Client: The target is a bacterial peptidase S24/S26A/S26B/S26C domain-containing protein.

Target sequence: MGATSERSYAFRMDFLLRKGNPNAMVLMRVAGDSMQPEIMDNDVVLIDQSKKDIIPGKIFAVGFEEAIYLKRIDMIPGKVILKSVNEERYPPISLDAQGDMAEQFRVIGKVIWSGREYR

Starting minibinder: SEEYAAIYDVFKIRFKNSKNEKDKELLKKAKEVFEEYENGGMSFKELLDELLDIQKKSPTMSPSYVQ

Co-folded model of the target and the binder:
């Protein structure tokens, strides 16, 4: 890595570390339109799997049975609300925050970046 | 932009730290793919496709589709 590459690398590392933990990050390709228009079919997202604490209004990758979905997660008394950006086609899913919430879904990680050429 | 290069840095970090020999081979491929992108030899979409394919071949990283 030459001198120019070293300066570029330091800038990229600073940027990446402000986003999260690179050792826990993975890419995932989006299949479907549930997060339109914010995240589109065939977009790529970067997921930080070390960030599993729910932050209301942020987008997470969540496992639900055998599939992984992107959802905004909101919390209200007694309930967790899984929301798609495309609410007309994908209504919110309400889960009981007490009891078997872990059996209903699991948080995979937080979306920290999504890739489109003109974001 | 620097954000796109940071995506490659994730692979570099994870594969460099891996004890798995396949991941070390995949790091070499990831470097070649990213260099081709930087030299204008592929589009950003093609870069992401290649990195996803590399991740899919890794024994230690999970390939995924998300809905």
């Amino acid at each position: 890595m030459g001198a120019t590459s070293e300066r570029s690398y330091a800038f990229r590392m600073d940027f990446l570390l402000r986003k999260g933990n690179p050792n826990a990050m993975v890419l995932m390709r989006v299949a479907g339109d549930s997060m339109q228009p914010e995240i589109m079919d065939n977009d790529v997202v970067l997921i930080d799997q070390s960030k599993k604490d729910i932050i209301p209004g942020k987008i997470f990758a969540v496992g639900f049975e055998e599939a992984i979905y992107l959802k905004r997660i909101d919390m209200i008394p007694g309930k967790v609300i899984l929301k798609s950006v495309n609410e007309e086609r994908y209504p919110p899913i309400s889960l009981d925050a007490q009891g078997d919430m872990a059996e209903q879904f699991r948080v995979i990680g937080k979306v920290i970046w999504s890739g489109r050429e003109y974001r | 932009s620097e954000e796109y290069a940071a995506i490659y840095d994730v692979f570099k970090i994870r594969f460099k730290n891996s004890k798995n020999e396949k991941d070390k081979e995949l790091l070499k491929k990831a470097k070649e793919v990213f260099e081709e992108y930087e030299n204008g030899g592929m589009s950003f979409k093609e870069l992401l496709d290649e990195l996803l394919d590399i991740q899919k071949k890794s024994p230690t990283m999970s390939p995924s589709y998300v809905q």

Consultant: All structures and binding outcomes here are predicted, not measured.

Client: Binder K45, in helix 3, grazes target N42 and E117, while loop residue P63 makes no lasting contact. Is K45R with P63S favourable?

Consultant: Yes, it is predicted to be favourable, and this variant becomes the template. R45 packs against target E117, though near the like charge of R29, and S63 hydrogen-bonds to the target's L27 backbone. Either mutation could be responsible.

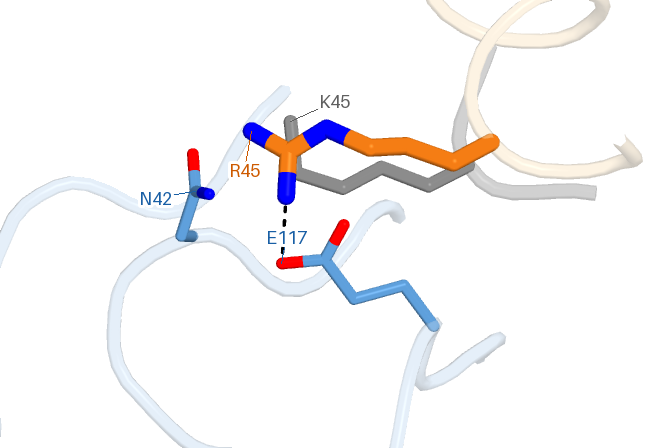
K45R beside target N42 and E117, with the old side chain gray, the new one orange and target residues blue. Here and below, any dashes link polar atoms that lie close in one sampled model; the description keeps to bonds found in a majority of the models.

Client: Binder L51, in helix 3, only brushes target L27. Does L51M lose or gain affinity?

Consultant: It loses predicted affinity. Methionine also just brushes L27, and binder A6 loses contact with target L16. The more flexible side chain may support the helices less well.

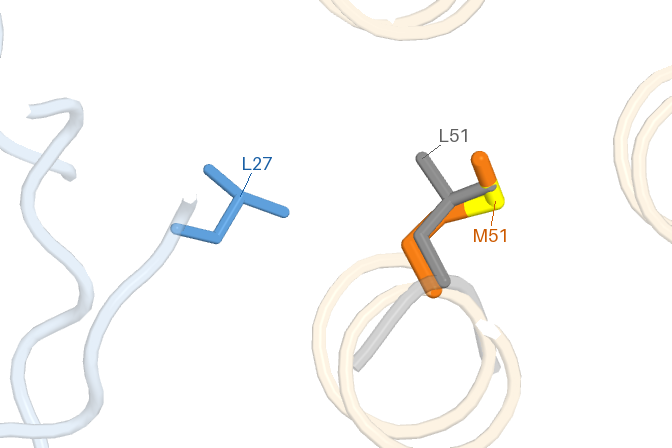
L51M with target L27.

Client: Binder R14, in helix 1, rests against target N23 and hydrogen-bonds to the backbone of N23 and M25. What would you anticipate from R14K?

Consultant: A decline in predicted binding. Lysine packs against both residues and keeps the M25 bond, but loses the N23 bond. Arginine's branched tip probably bridges these backbone groups better.

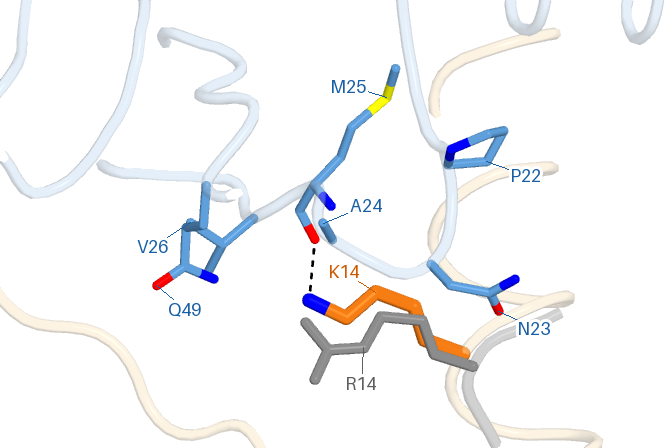
R14K with target residues P22 through V26 and Q49.

Client: Binder E2, early in helix 1, hydrogen-bonds to target S8 and lies against target S8 and F11. How does affinity change with E2Q?

Consultant: Predicted affinity holds steady, so the template keeps E2. Glutamine makes the same contacts, suggesting that the charge is dispensable.

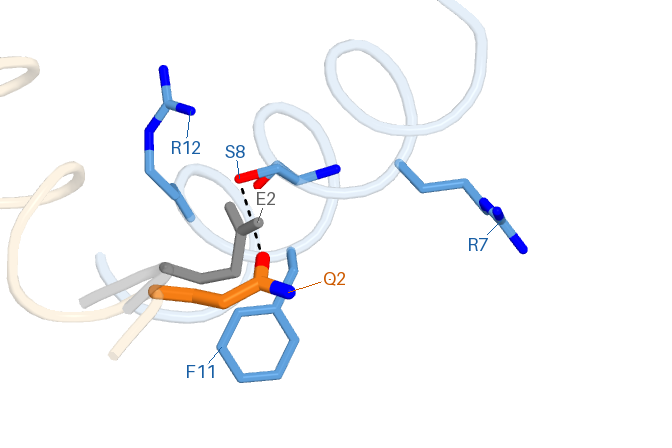
E2Q with target R7, S8, F11 and R12.

Client: The binder's own F11, in helix 1, packs against target L27. Is binding worse or better with F11L?

Consultant: Neither, in the prediction, and F11 stays. Leucine makes no persistent target contact, so the ring's contact with L27 seems to contribute little.

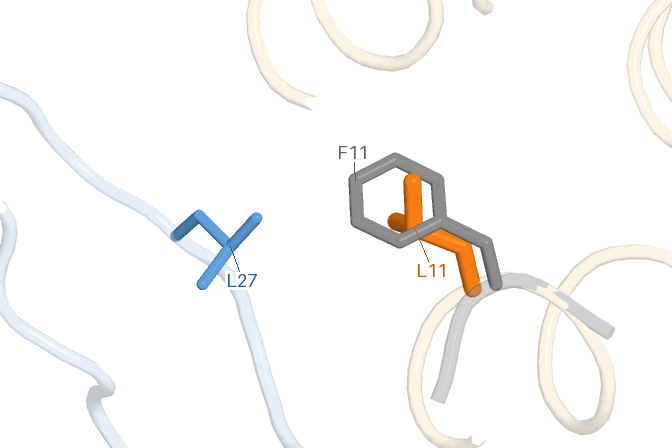
Binder F11L with target L27.

Client: Binder I7, in helix 1, sits against target L27 and W113. Is I7V a favourable change?

Consultant: Yes, the prediction favours it, and V7 enters the template. Valine keeps both contacts, while binder F34 gains one with target R12 and binder A5 loses its own. A slightly smaller branched hydrophobe may fit this patch more comfortably.

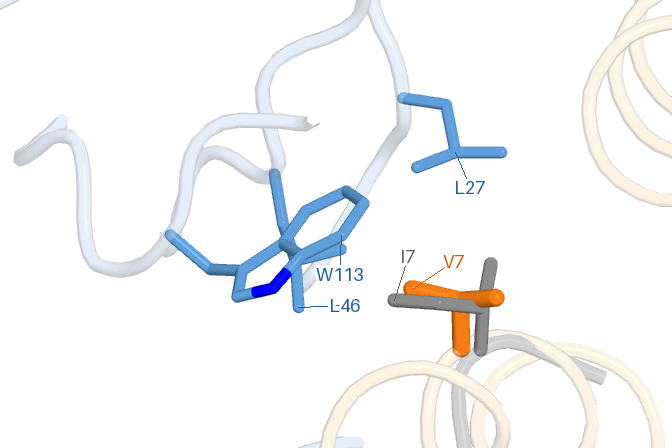
I7V with target L27, L46 and W113.

Client: In this template, binder E2 packs against target F11. Does E2D lose or gain affinity?

Consultant: Neither gain nor loss is predicted, so E2 remains. The shorter aspartate only skims target S8 and R12, which suggests the contact with target F11 matters little.

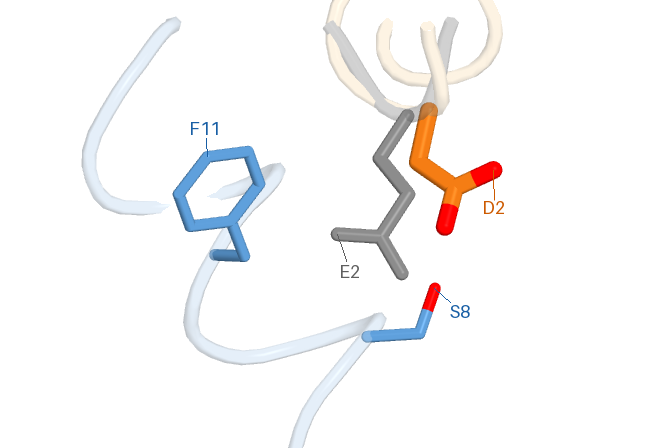
E2D with target S8 and F11.

Client: Binder F44, at the start of helix 3, leans on target W113. What would you anticipate from F44P?

Consultant: A predicted improvement, and P44 joins the template. Proline has no stable target contact, but binder E3 now packs against W113 and hydrogen-bonds to it, and binder A5 replaces F34 against target R12. Proline suits a helix's first turn, and removing the ring may let helix 1 settle against W113.

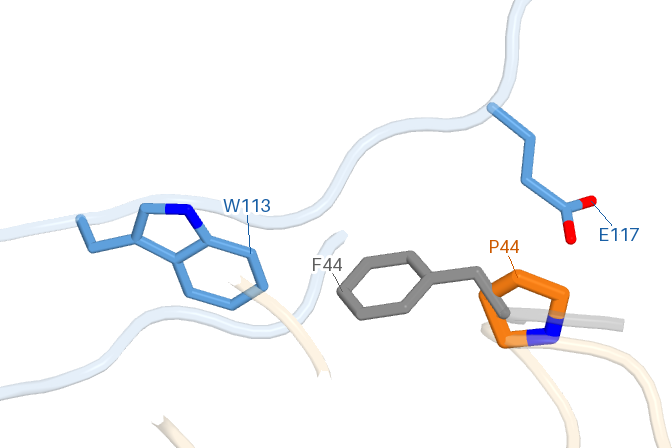
F44P with target W113 and E117.

Client: With P44 in place, binder E2 again hydrogen-bonds to target S8 and touches target S8 and F11. How does affinity change with E2D now?

Consultant: Predicted affinity is about the same, and the template stands. Aspartate gives up those contacts and merely grazes target R12, so this position again looks peripheral.

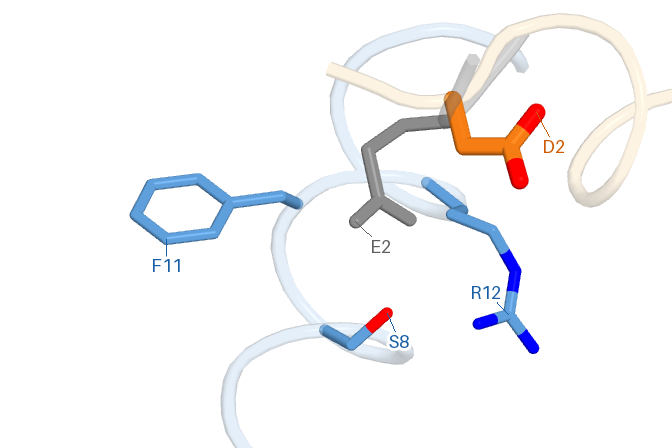
E2D with target S8, F11 and R12.

Client: Binder E3 packs against target F15 and W113 and hydrogen-bonds to W113, while binder F11 touches target L27. Is binding worse or better with E3L and F11A together?

Consultant: Far worse in the prediction, with no reliable bound arrangement. Leucine cannot make the W113 hydrogen bond, and alanine removes bulk that may support the binder's fold. The earlier tolerance of leucine at position 11 does not clear alanine, so either mutation could be the cause.

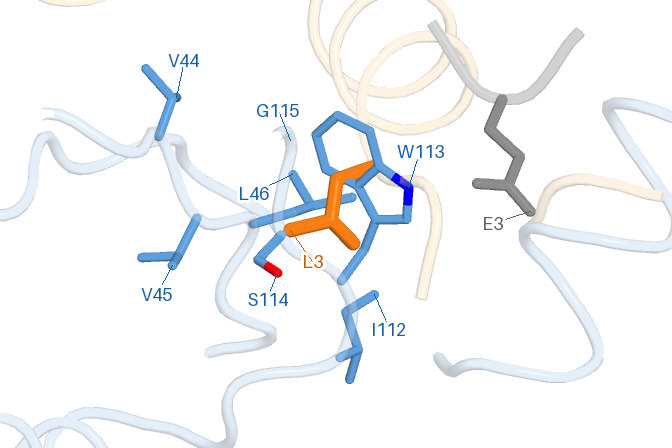
E3L laid onto the template's pose, with target V44 through L46 and I112 through G115.

Client: Binder R14 bonds to the backbone of target N23 and M25. Binder Q55, in helix 3, bonds to the target's L27 backbone and packs against V26 and L27. Is R14L with Q55F favourable?

Consultant: No, it is predicted to be strongly unfavourable, and the binder cannot be placed with confidence. Neither new side chain can hydrogen-bond, which plausibly leaves target backbone groups without partners, but the two effects cannot be separated.

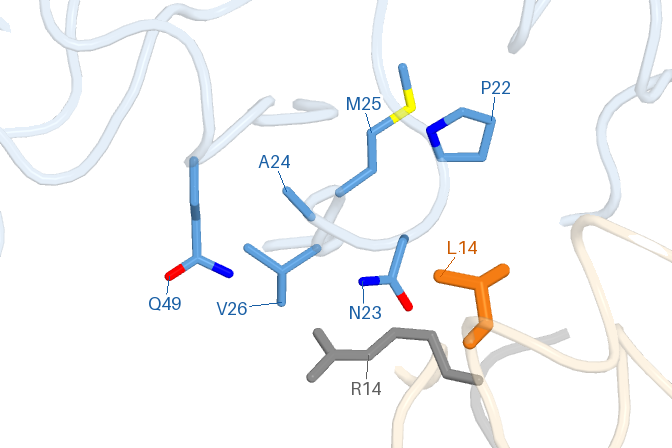
R14L with target P22 through V26 and Q49.

Client: Binder E2 contacts target S8 and F11, and binder A6, in helix 1, nestles against target R12, F15 and L16. Does E2I with A6I lose or gain affinity?

Consultant: It loses a great deal of predicted affinity, and its position on the target is uncertain. I suspect crowding at position 6, since position 2 tolerated other mutations. Those were polar, however, so E2I may contribute too.

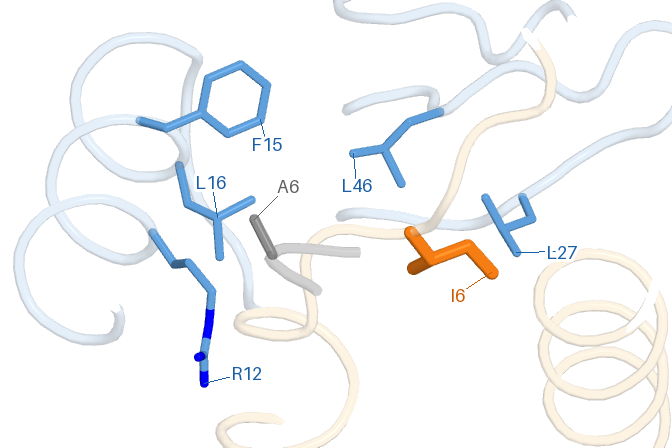
A6I laid onto the template's pose, with target R12, F15, L16, L27 and L46.

Client: Binder V7 packs against target L27 and W113, and N17, further along helix 1, hydrogen-bonds to target N23. What would you anticipate from V7A with N17V?

Consultant: A steep predicted decline, without a dependable model of the complex. Alanine may underfill the hydrophobic patch, and valine cannot make the N23 hydrogen bond. Either or both could matter.

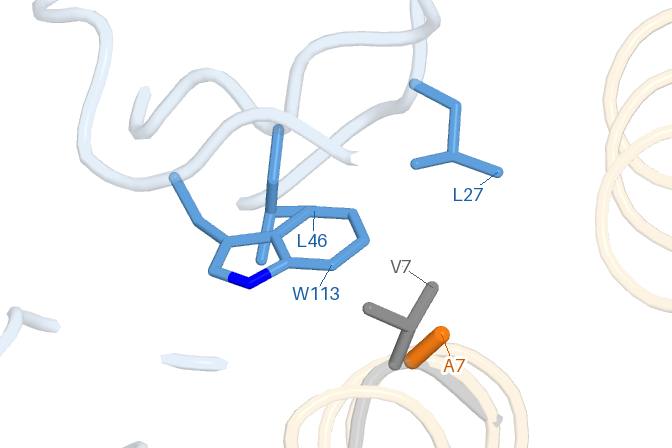
V7A laid onto the template's pose, with target L27, L46 and W113.

Client: How does affinity change with V7N alone, at that same contact with target L27 and W113?

Consultant: Predicted affinity falls sharply, and no convincing pose emerges. Asparagine is close to valine in size, so the likely problem is burying a polar amide against a hydrophobic surface.

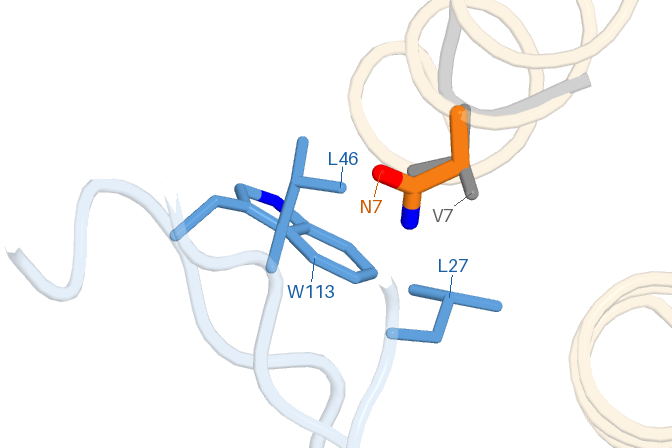
V7N laid onto the template's pose, with target L27, L46 and W113.

Client: Binder A5, in helix 1, lies against target R12. Is binding worse or better with A5F?

Consultant: Predicted binding is far worse. Phenylalanine still touches R12, while binder M61 loses contact with target V26. The ring may shift the binder, but the contacts do not explain so large a drop.

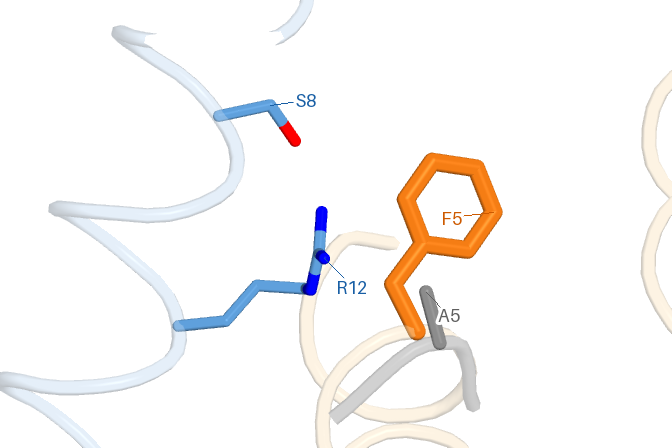
A5F with target S8 and R12.

Client: Binder R14 still rests on target N23 and bonds to the backbone of N23 and M25. Is R14I alone favourable?

Consultant: No, the prediction is much less favourable and gives no trustworthy placement. Isoleucine's side chain cannot donate hydrogen bonds. Together with the milder loss for lysine, this suggests the site needs a long donor, preferably arginine.

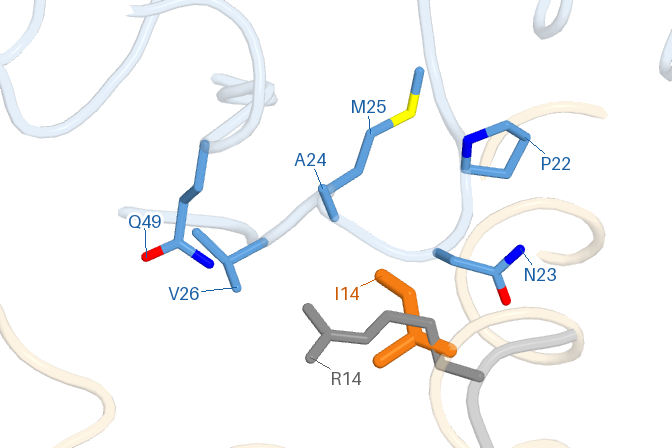
R14I laid onto the template's pose, with target P22 through V26 and Q49.

Client: Which design is best overall?

Consultant: The template carrying I7V, F44P, K45R and P63S. It is predicted to bind far better than the starting design, with a confidently modelled interface.

Final sequence: SEEYAAVYDVFKIRFKNSKNEKDKELLKKAKEVFEEYENGGMSPRELLDELLDIQKKSPTMSSSYVQ

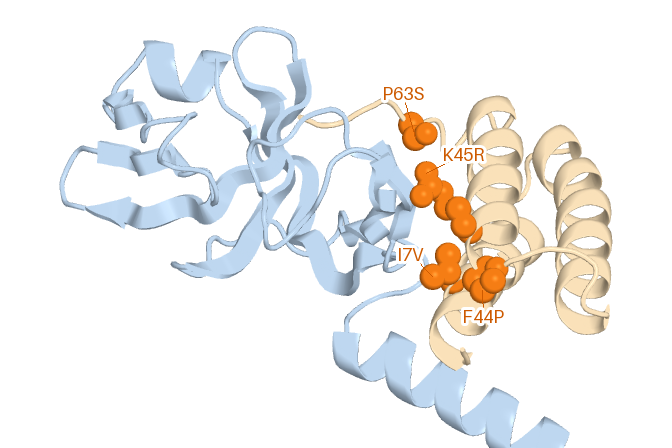
The final complex, with the target pale blue, the binder pale orange and side chains that differ from the start as orange spheres.

Client: What does this target want from a binder?

Consultant: The predictions favour hydrophobic packing bordered by hydrogen bonds. Along binder helix 1, that means valine at 7 against target L27 and W113, arginine at 14 reaching the target's N23 and M25 backbone, and alanine at 5 near target R12. Proline is preferred to phenylalanine at binder 44. Binder A6 and the hydrogen-bonding E3, N17 and Q55 look worth keeping, though they changed only in pairs.

Other modelled contacts went untested. Binder V10, L48 and L52 add hydrophobic packing, binder D9 and D49 form salt bridges with target R12 and R29 respectively, and binder V66 and Q67 pair with the target's backbone.

Binder position 2 accepts glutamine or aspartate, and 11 accepts leucine. The predictions favour avoiding a polar residue at 7, a bulky ring at 5, methionine at 51, and lysine or especially a hydrophobe at 14.